A nanobody against a bacterial FHA domain

The surface covered by this nanobody was a stretch of beta strands and the loops beside them, on a bacterial FHA domain-containing protein. It offered hydrophobic side chains, polar and positively charged ones, and a glycine-rich loop. All the structures and binding outcomes here were predicted by computer, and none was measured.

The target sequence: MNNSKQSSRLIGWLISYDLDALGKAYEIRAGRTLITSGNGDGRRTITISSSDLSAPHLAMNASAKHTLQVQDIFSEAGSFITRNGSSEEQPLSGPAEIKHGDWLRIGTKARFQLCLIDGPAR

The starting nanobody: EVQLVESGGGLVQPGGSLRLSCTASGMIYGDNFMGWYRQAPGNQRELAATIRNDGSAYYADSVKGRFTISRDKNTVYLQMNSLKPEDTAVYYCHLLMIDDNLRPAIYWGQGTQVTVSS

Structure prediction before any mutation:
């Protein structure tokens, strides 16, 4: 029942060098997106093939005002945030806003930096 | 409160088929998944298959191509074909719901035994 003719506003990217040494970028568009392992092909998912990610692992709400909130959804290996400019990693235990330059680690290996387009609130 | 009622397990020879069903009673909301985890003796519970409310299905590598998950509103079905002894486990229905504020809730059924033996 996926009739997704609608384009969602691009607000940024998650970028990782842990999955490909040349880097991989995943678009973040307004709306709900899930980060997951497995073989799913569903719309509004980012699929990462890794034995230490759950299916689903993390939920994201991206707003058209260029904000991103994330929530770990009972993952086995967890999700973690490092704020831009900090060396201290913290577990995600509840919904959290991720800001431009912050780092997100999903599972045991994959780290992503969030790049947000300075957005449109005007 | 959501309750999950499972059915359809049993004993089958290798190469056989079984169909599991699970019905959720109670309020289901938001972005949600219904599906099946399984647990063999001595092992951790692991995903077999789950399906999102938009119809997107997700499978463990060990069952892809042999298991098919489908859903009709509050009822999820798992068609298990070409069963192997390694599929022997207790299969637990699960429901995961994520509300508009990203608050998750998860529910489990009581489990149904699937035994594949020659």
């Amino acid at each position: 029942m996926n009739n997704s003719k609608q384009s969602s506003r691009l607000i940024g990217w998650l970028i990782s060098y842990d999955l490909d040494a040349l880097g991989k970028a995943y678009e973040i568009r307004a709306g709900r997106t899930l980060i997951t392992s497995g073989n799913g092909d569903g719309r509004r998912t980012i699929t990462i093939s890794s034995s230490d990610l759950s299916a689903p692992h993390l939920a994201m709400n991206a707003s058209a005002k260029h904000t991103l909130q994330v929530q770990d959804i009972f993952s086995e290996a967890g999700s973690f945030i490092t704020r831009n400019g900090s060396s201290e990693e913290q577990p995600l235990s509840g919904p959290a806003e991720i800001k431009h330059g912050d780092w997100l680690r999903i599972g045991t290996k994959a780290r992503f930096q969030l790049c947000l387009i300075d957005g449109p609130a005007r | 409160e959501v309750q999950l009622v499972e059915s359809g397990g049993g004993l089958v020879q290798p190469g056989g088929s079984l169909r599991l069903s699970c019905t959720a009673s109670g309020m289901i909301y938001g972005d949600n998944f219904m599906g099946w985890y399984r647990q063999a003796p001595g092992n951790q519970r692991e995903l077999a298959a789950t399906i999102r409310n938009d119809g997107s299905a997700y499978y463990a590598d060990s069952v892809k191509g042999r298991f098919t998950i489908s859903r009709d509103k509050n009822t999820v079905y798992l068609q298990m074909n070409s069963l192997k002894p390694e599929d022997t486990a207790v299969y637990y229905c699960h429901l995961l719901m994520i509300d508009d504020n990203l608050r998750p809730a998860i529910y489990w059924g009581q489990g149904t035994q699937v035994t594949v033996s020659s």

Numbering runs straight along each chain, without an antibody scheme. At the start, the binder's CDR1 met the target's Arg32, Leu34 and Pro56, CDR2 lay along the glycine-rich loop, and CDR3 reached from Arg32 across to Phe74. A script chose the changes, and each mutant was compared with its parent, the best design up to then.

The first mutant combined A57V in CDR2 with L102F in CDR3. The binder's Ala57 had only grazed the target's Gly40 and Asp41, while Leu102 had nestled among the target's Arg32, Ala59, Asn61, Gln69, Val70 and Gln71. Predicted affinity fell relative to the parent. No reliable pose emerged; a ring may have suited that site poorly, but the two changes could not be separated.

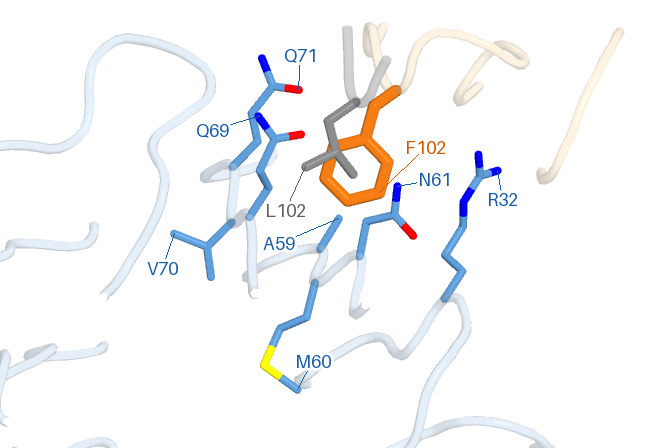
L102F near the target's Arg32, Ala59 and Gln71, with the old side chain gray, the new one orange and target residues blue. In every panel, a dashed line is a polar contact in that particular model; the discussion ignores those that don't recur across predictions.

Next came A57P, at the same lightly touching position, with D100W, where the CDR3 aspartate had made a backbone hydrogen bond to the target's Asn61. The predicted effect on binding was about nil. The tryptophan spread over the target's strands from Arg32 to Gln71 and reached Pro95, but the binder's Asp31 and Asp99 lost their bonds to Arg32. Gains and losses may have cancelled, and the parent stayed.

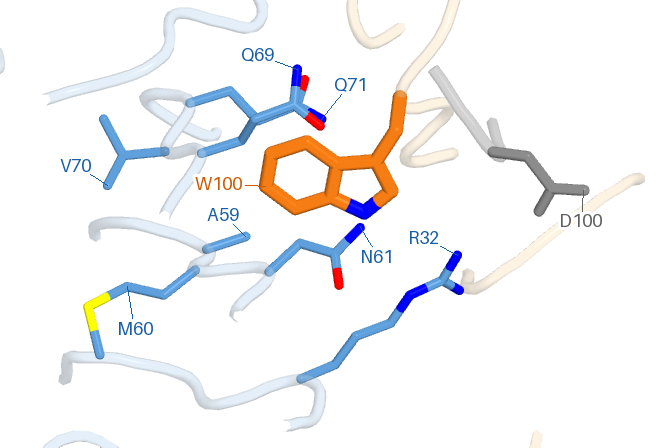
D100W by the target's Arg32, Asn61 and Gln71, with the old binder laid onto the new pose.

F33L and L102S followed. In CDR1, Phe33 had rested on the target's Leu34 and Pro56, and the binder's Leu102 had occupied its site on the strands. Once both were introduced, the nanobody was predicted to be a far weaker binder. It had no dependable pose. Both changes removed hydrophobic surface, a plausible cost at either site.

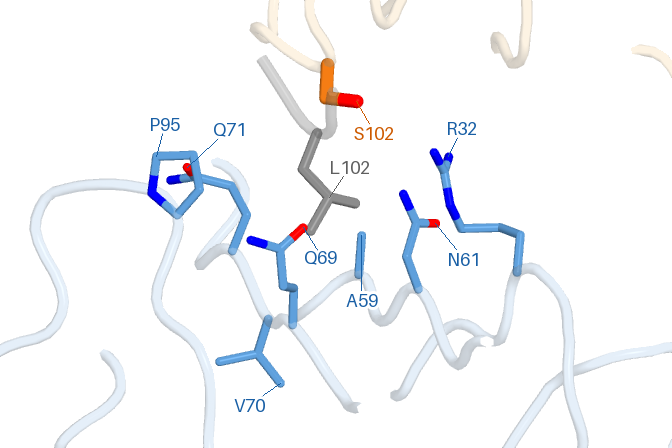
L102S near the target's Ala59, Asn61 and Gln71, with the mutant laid onto the parent's pose.

Y58G was evaluated with N101L. The CDR2 tyrosine had lain against the target's Thr36, Gly40 and Thr45, and the CDR3 asparagine had brushed the target's Pro95. The computed call was strongly unfavorable, and the complex could not be placed with confidence. Glycine might have loosened CDR2, though the leucine could also have been responsible.

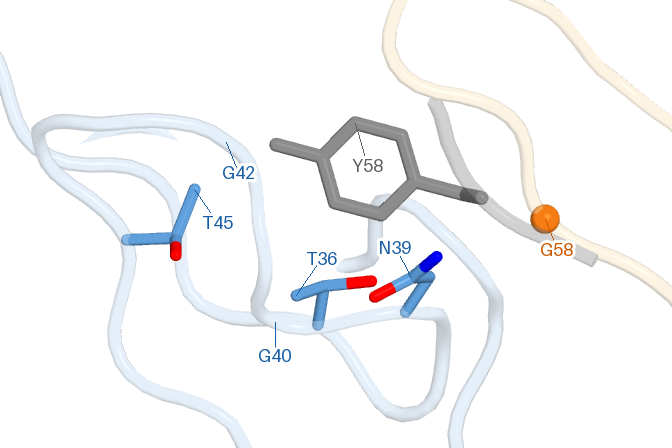
Y58G beside the target's Thr36, Gly40 and Thr45.

Y58S and L102W revisited the binder's tyrosine on the glycine-rich loop and its leucine on the strands. Modelled affinity dropped. Again the pose was uncertain, so crowding by the tryptophan was only a possible explanation.

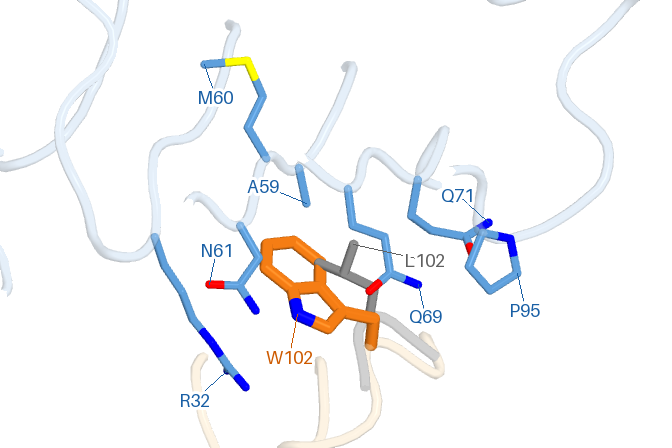
L102W among the target's Arg32, Ala59, Asn61 and Gln71.

Y58D replaced the same tyrosine, together with L96I in CDR3, where leucine had touched the target's Pro56 and Phe74. The predicted effect was favorable, and this mutant became the parent. Asp58 sat against the target's Gly38 and Asn39 and hydrogen-bonded to the Asn39 backbone, while the binder's Asp61 lost its bond to that residue. Ile96 touched the target's Pro56 and Ile73. A carboxylate can suit a loop with exposed backbone amides, but either change could have supplied the gain.

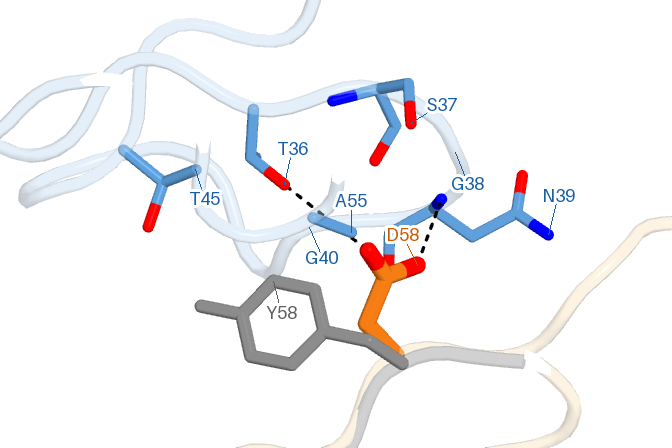
Y58D beside the target's Gly38, Asn39 and Gly40.

D100Q and A105L both lay in CDR3, where Asp100 had bonded to the target's Asn61 and Ala105 had skimmed the target's Phe74. With these introduced, predicted binding became much weaker. Gln100 lacked the hydrogen bond, and Leu105 added no real packing. Unlike tryptophan earlier, glutamine seemed to offer nothing in exchange for what was lost.

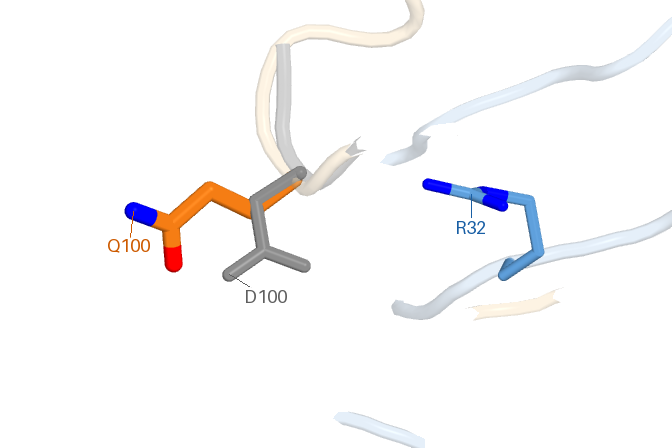
D100Q with the target's Arg32.

Y59M changed a CDR2 residue with no steady target contact, and I106F changed a CDR3 isoleucine that had leaned on the target's Phe74. The computed verdict was strongly unfavorable. With no trustworthy pose, the contacts could not say why.

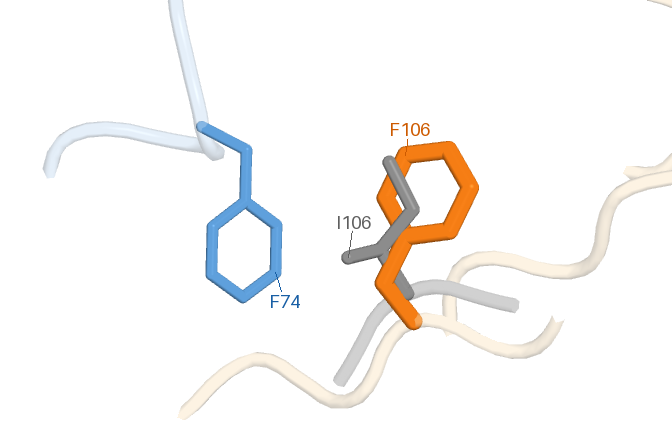
I106F with the target's Phe74.

Then came P104K and A105I. The binder's Pro104 had lain on the target's Gln71 and Phe74, which neighboring Ala105 had scarcely reached. Predicted affinity stayed about level, and the parent was kept. Lys104 packed against the target's Gln71 and Ile73 and hydrogen-bonded to the backbone of Asp72 and Ile73, while Ile105 made no lasting contact. Those bonds may have offset the loss of proline's rigidity and its contact with Phe74.

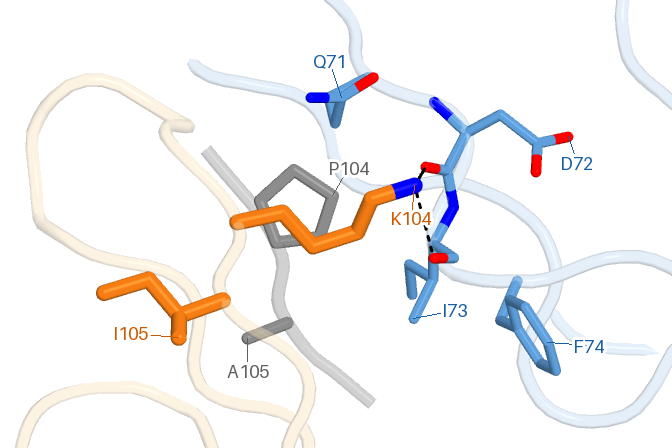
P104K and A105I beside the target's Gln71, Asp72, Ile73 and Phe74.

D99N stood alone, at a CDR3 aspartate with a backbone hydrogen bond to the target's Arg32. Its predicted effect was strongly unfavorable. The bond survived, so the contacts did not explain the result. The negative charge may have mattered, either near that arginine or in shaping CDR3.

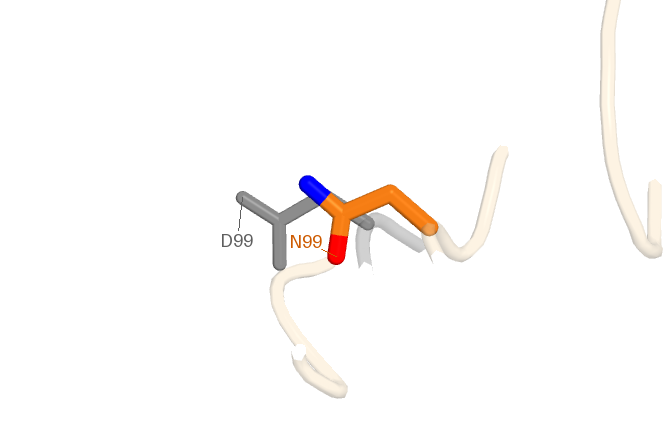
D99N, with no target residue close enough to be drawn.

I106M was another single change, at the binder's isoleucine on the target's Phe74. Once it was introduced, the nanobody was predicted to bind more tightly, and it became the parent. Methionine touched the same ring; perhaps its flexible, unbranched chain fitted there more comfortably.

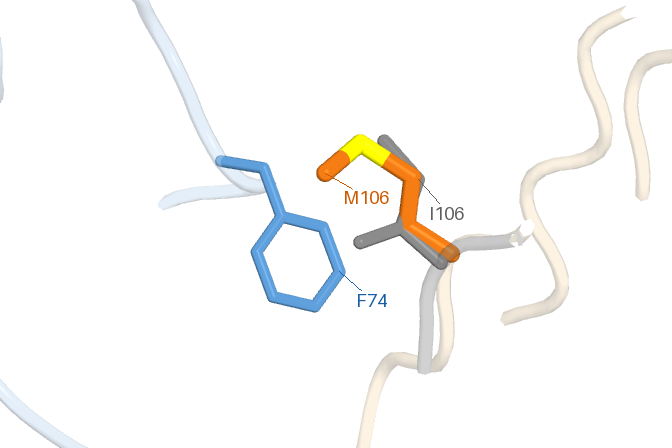
I106M with the target's Phe74.

N53D was evaluated with M106R. The CDR2 asparagine had made no steady contact, and the methionine had rested on the target's Phe74. The computed call was favorable, and both changes were carried forward. Asp53 formed a salt bridge with the target's Arg43. Arg106 stayed on Phe74, which the binder's Ile96 now reached too. Arginine can pair well with an aromatic ring, but its share could not be separated from that of the salt bridge.

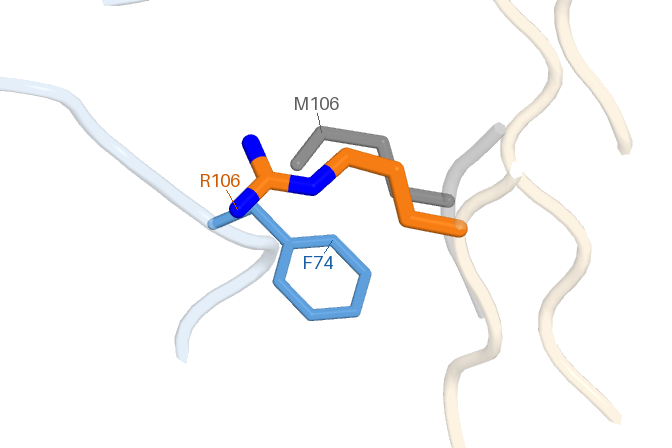
M106R with the target's Phe74.

S56K and A57T came next in CDR2, where Ser56 had just brushed the target's Gly42 and Ala57 now had no steady contact. Predicted affinity declined. The lysine lay along the target's Gly40, Asp41 and Gly42 without forming a salt bridge, and the threonine found no partner. A positive charge may have been unwelcome so near the target's Arg43.

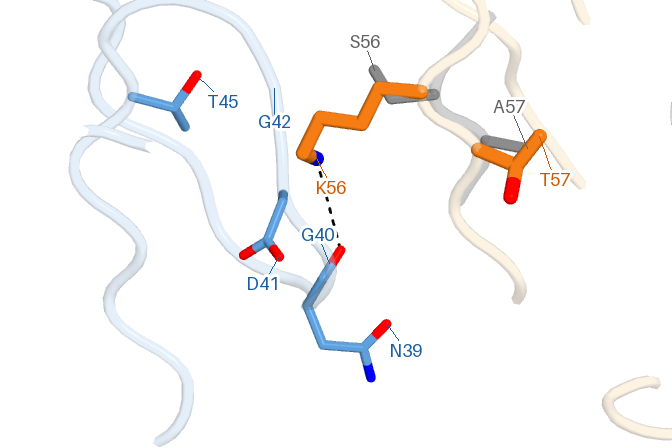
S56K and A57T beside the target's Gly40, Asp41 and Gly42.

N101S accompanied L102Y. The binder's Asn101 had lightly touched the target's Asn61 and Pro95, and Leu102 had sat in its strand site, which now included Met60. The modelled effect was strongly unfavorable. The pose shifted, Ser101 made no steady contact, and Tyr102 retained only the target's Asn61 and Gln69. The binder's Arg52 and Asp54 lost their bonds to the target's Arg43 backbone. Probably the ring fitted poorly where leucine had been, although it was not tested alone.

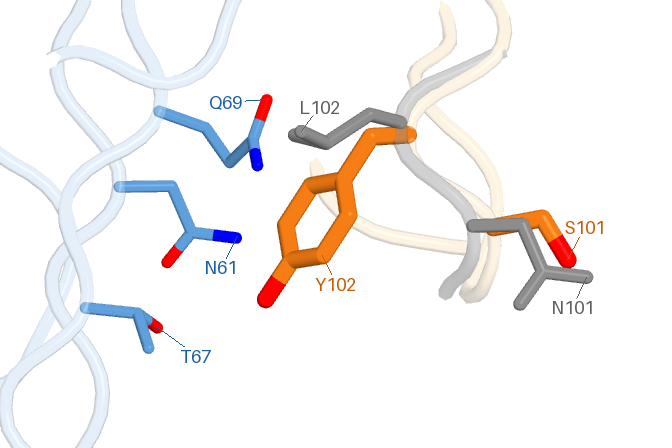
L102Y and N101S near the target's Asn61, Thr67 and Gln69, with the old binder laid onto the new pose.

S56K was then made by itself, replacing the serine at the edge of the target's Gly42. The nanobody became a weaker binder in the prediction. The lysine only skimmed the loop, while the binder's Arg52 lost contact with the target's Leu34 and its Asp54 lost the bond to the Arg43 backbone. Lysine was thus enough to do harm, perhaps by unsettling CDR2 around that arginine.

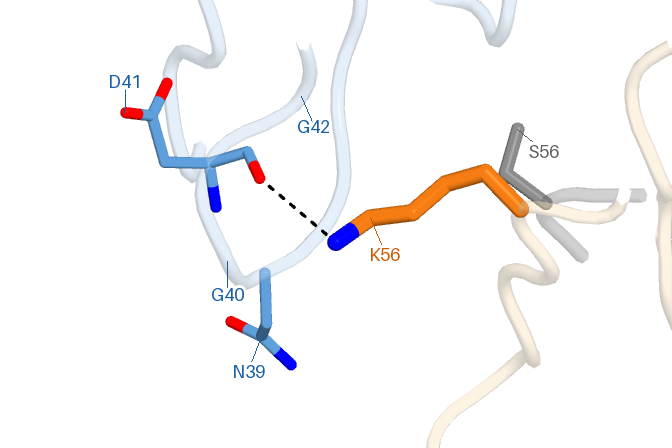
S56K beside the target's Asn39, Gly40, Asp41 and Gly42.

P104E replaced the CDR3 proline lying on the target's Gln71 and Phe74. The computed call was strongly unfavorable, with no convincing pose. Lysine had been tolerated here alongside A105I, so charge offered one explanation: glutamate could not donate the same hydrogen bonds and might have been repelled by the target's Asp72.

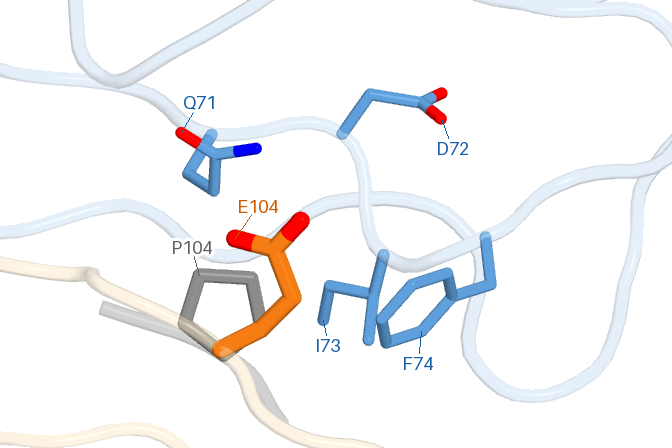
P104E near the target's Gln71, Asp72, Ile73 and Phe74.

R52F was paired with A57M in CDR2. Arg52 had packed against the target's Leu34 and Arg43 and bonded to the Arg43 backbone, despite their like charges; Ala57 had no regular partner. Predicted affinity fell. Phe52 touched the target's Leu34 and Pro56 but left Arg43, and Met57 only grazed Asn39. The missing hydrogen bond was a likely contributor.

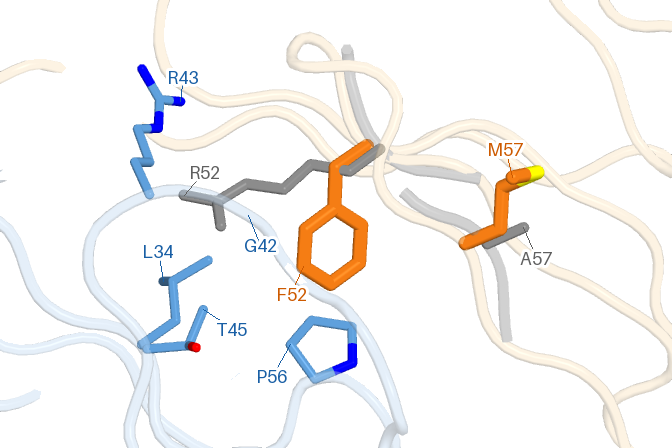
R52F and A57M near the target's Leu34, Arg43 and Pro56.

A57L changed that same unengaged alanine, and R106L replaced the binder's arginine on the target's Phe74. The predicted effect was unfavorable. Leu57 barely reached the target's Asn39. Leu106 stayed on Phe74, but the binder's Ile96 lost its contact there. A branched side chain may have suited the ring less well, though A57L could have contributed.

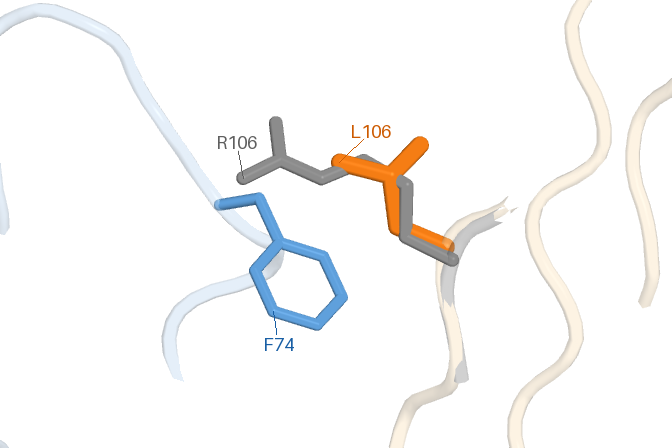
R106L with the target's Phe74.

The best design overall therefore carried N53D, Y58D, L96I and I106R, and it was predicted to bind far better than the start, with a confidently modelled interface.

Its sequence: EVQLVESGGGLVQPGGSLRLSCTASGMIYGDNFMGWYRQAPGNQRELAATIRDDGSADYADSVKGRFTISRDKNTVYLQMNSLKPEDTAVYYCHLIMIDDNLRPARYWGQGTQVTVSS

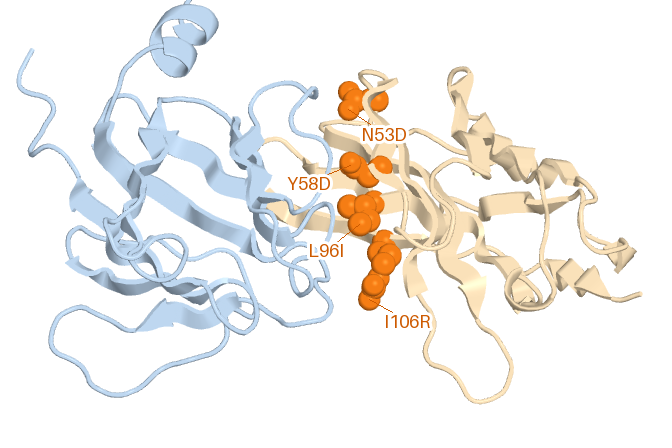
The whole final complex, with the target pale blue, the binder pale orange and the side chains that differ from the start as orange spheres.

What did this target want? Around its Arg32 and Arg43, the predictions favored acidic partners: the binder's Asp31, Asp53 and Asp54 formed salt bridges, and Asp99 could not be swapped for asparagine. The binder's Arg52 and Asp100 supplied hydrogen bonds involving backbone, and Asp58 sat by the glycine-rich loop.

The target's Leu34, Pro56, Ala59, Ile73 and Phe74 were covered by hydrophobic side chains, from the binder's Phe33, Ile96, Ile98 and Pro104. At binder position 106, the predictions favored a long, unbranched chain against Phe74, methionine or arginine. On the strands they favored keeping the binder's Leu102, since every mutant with a ring or serine there fared worse, though always with a second change. Enlarging the binder's Ala57 never accompanied a gain, and the clearest things to avoid, each predicted to weaken binding on its own, were lysine at binder position 56, asparagine at 99 and glutamate at 104.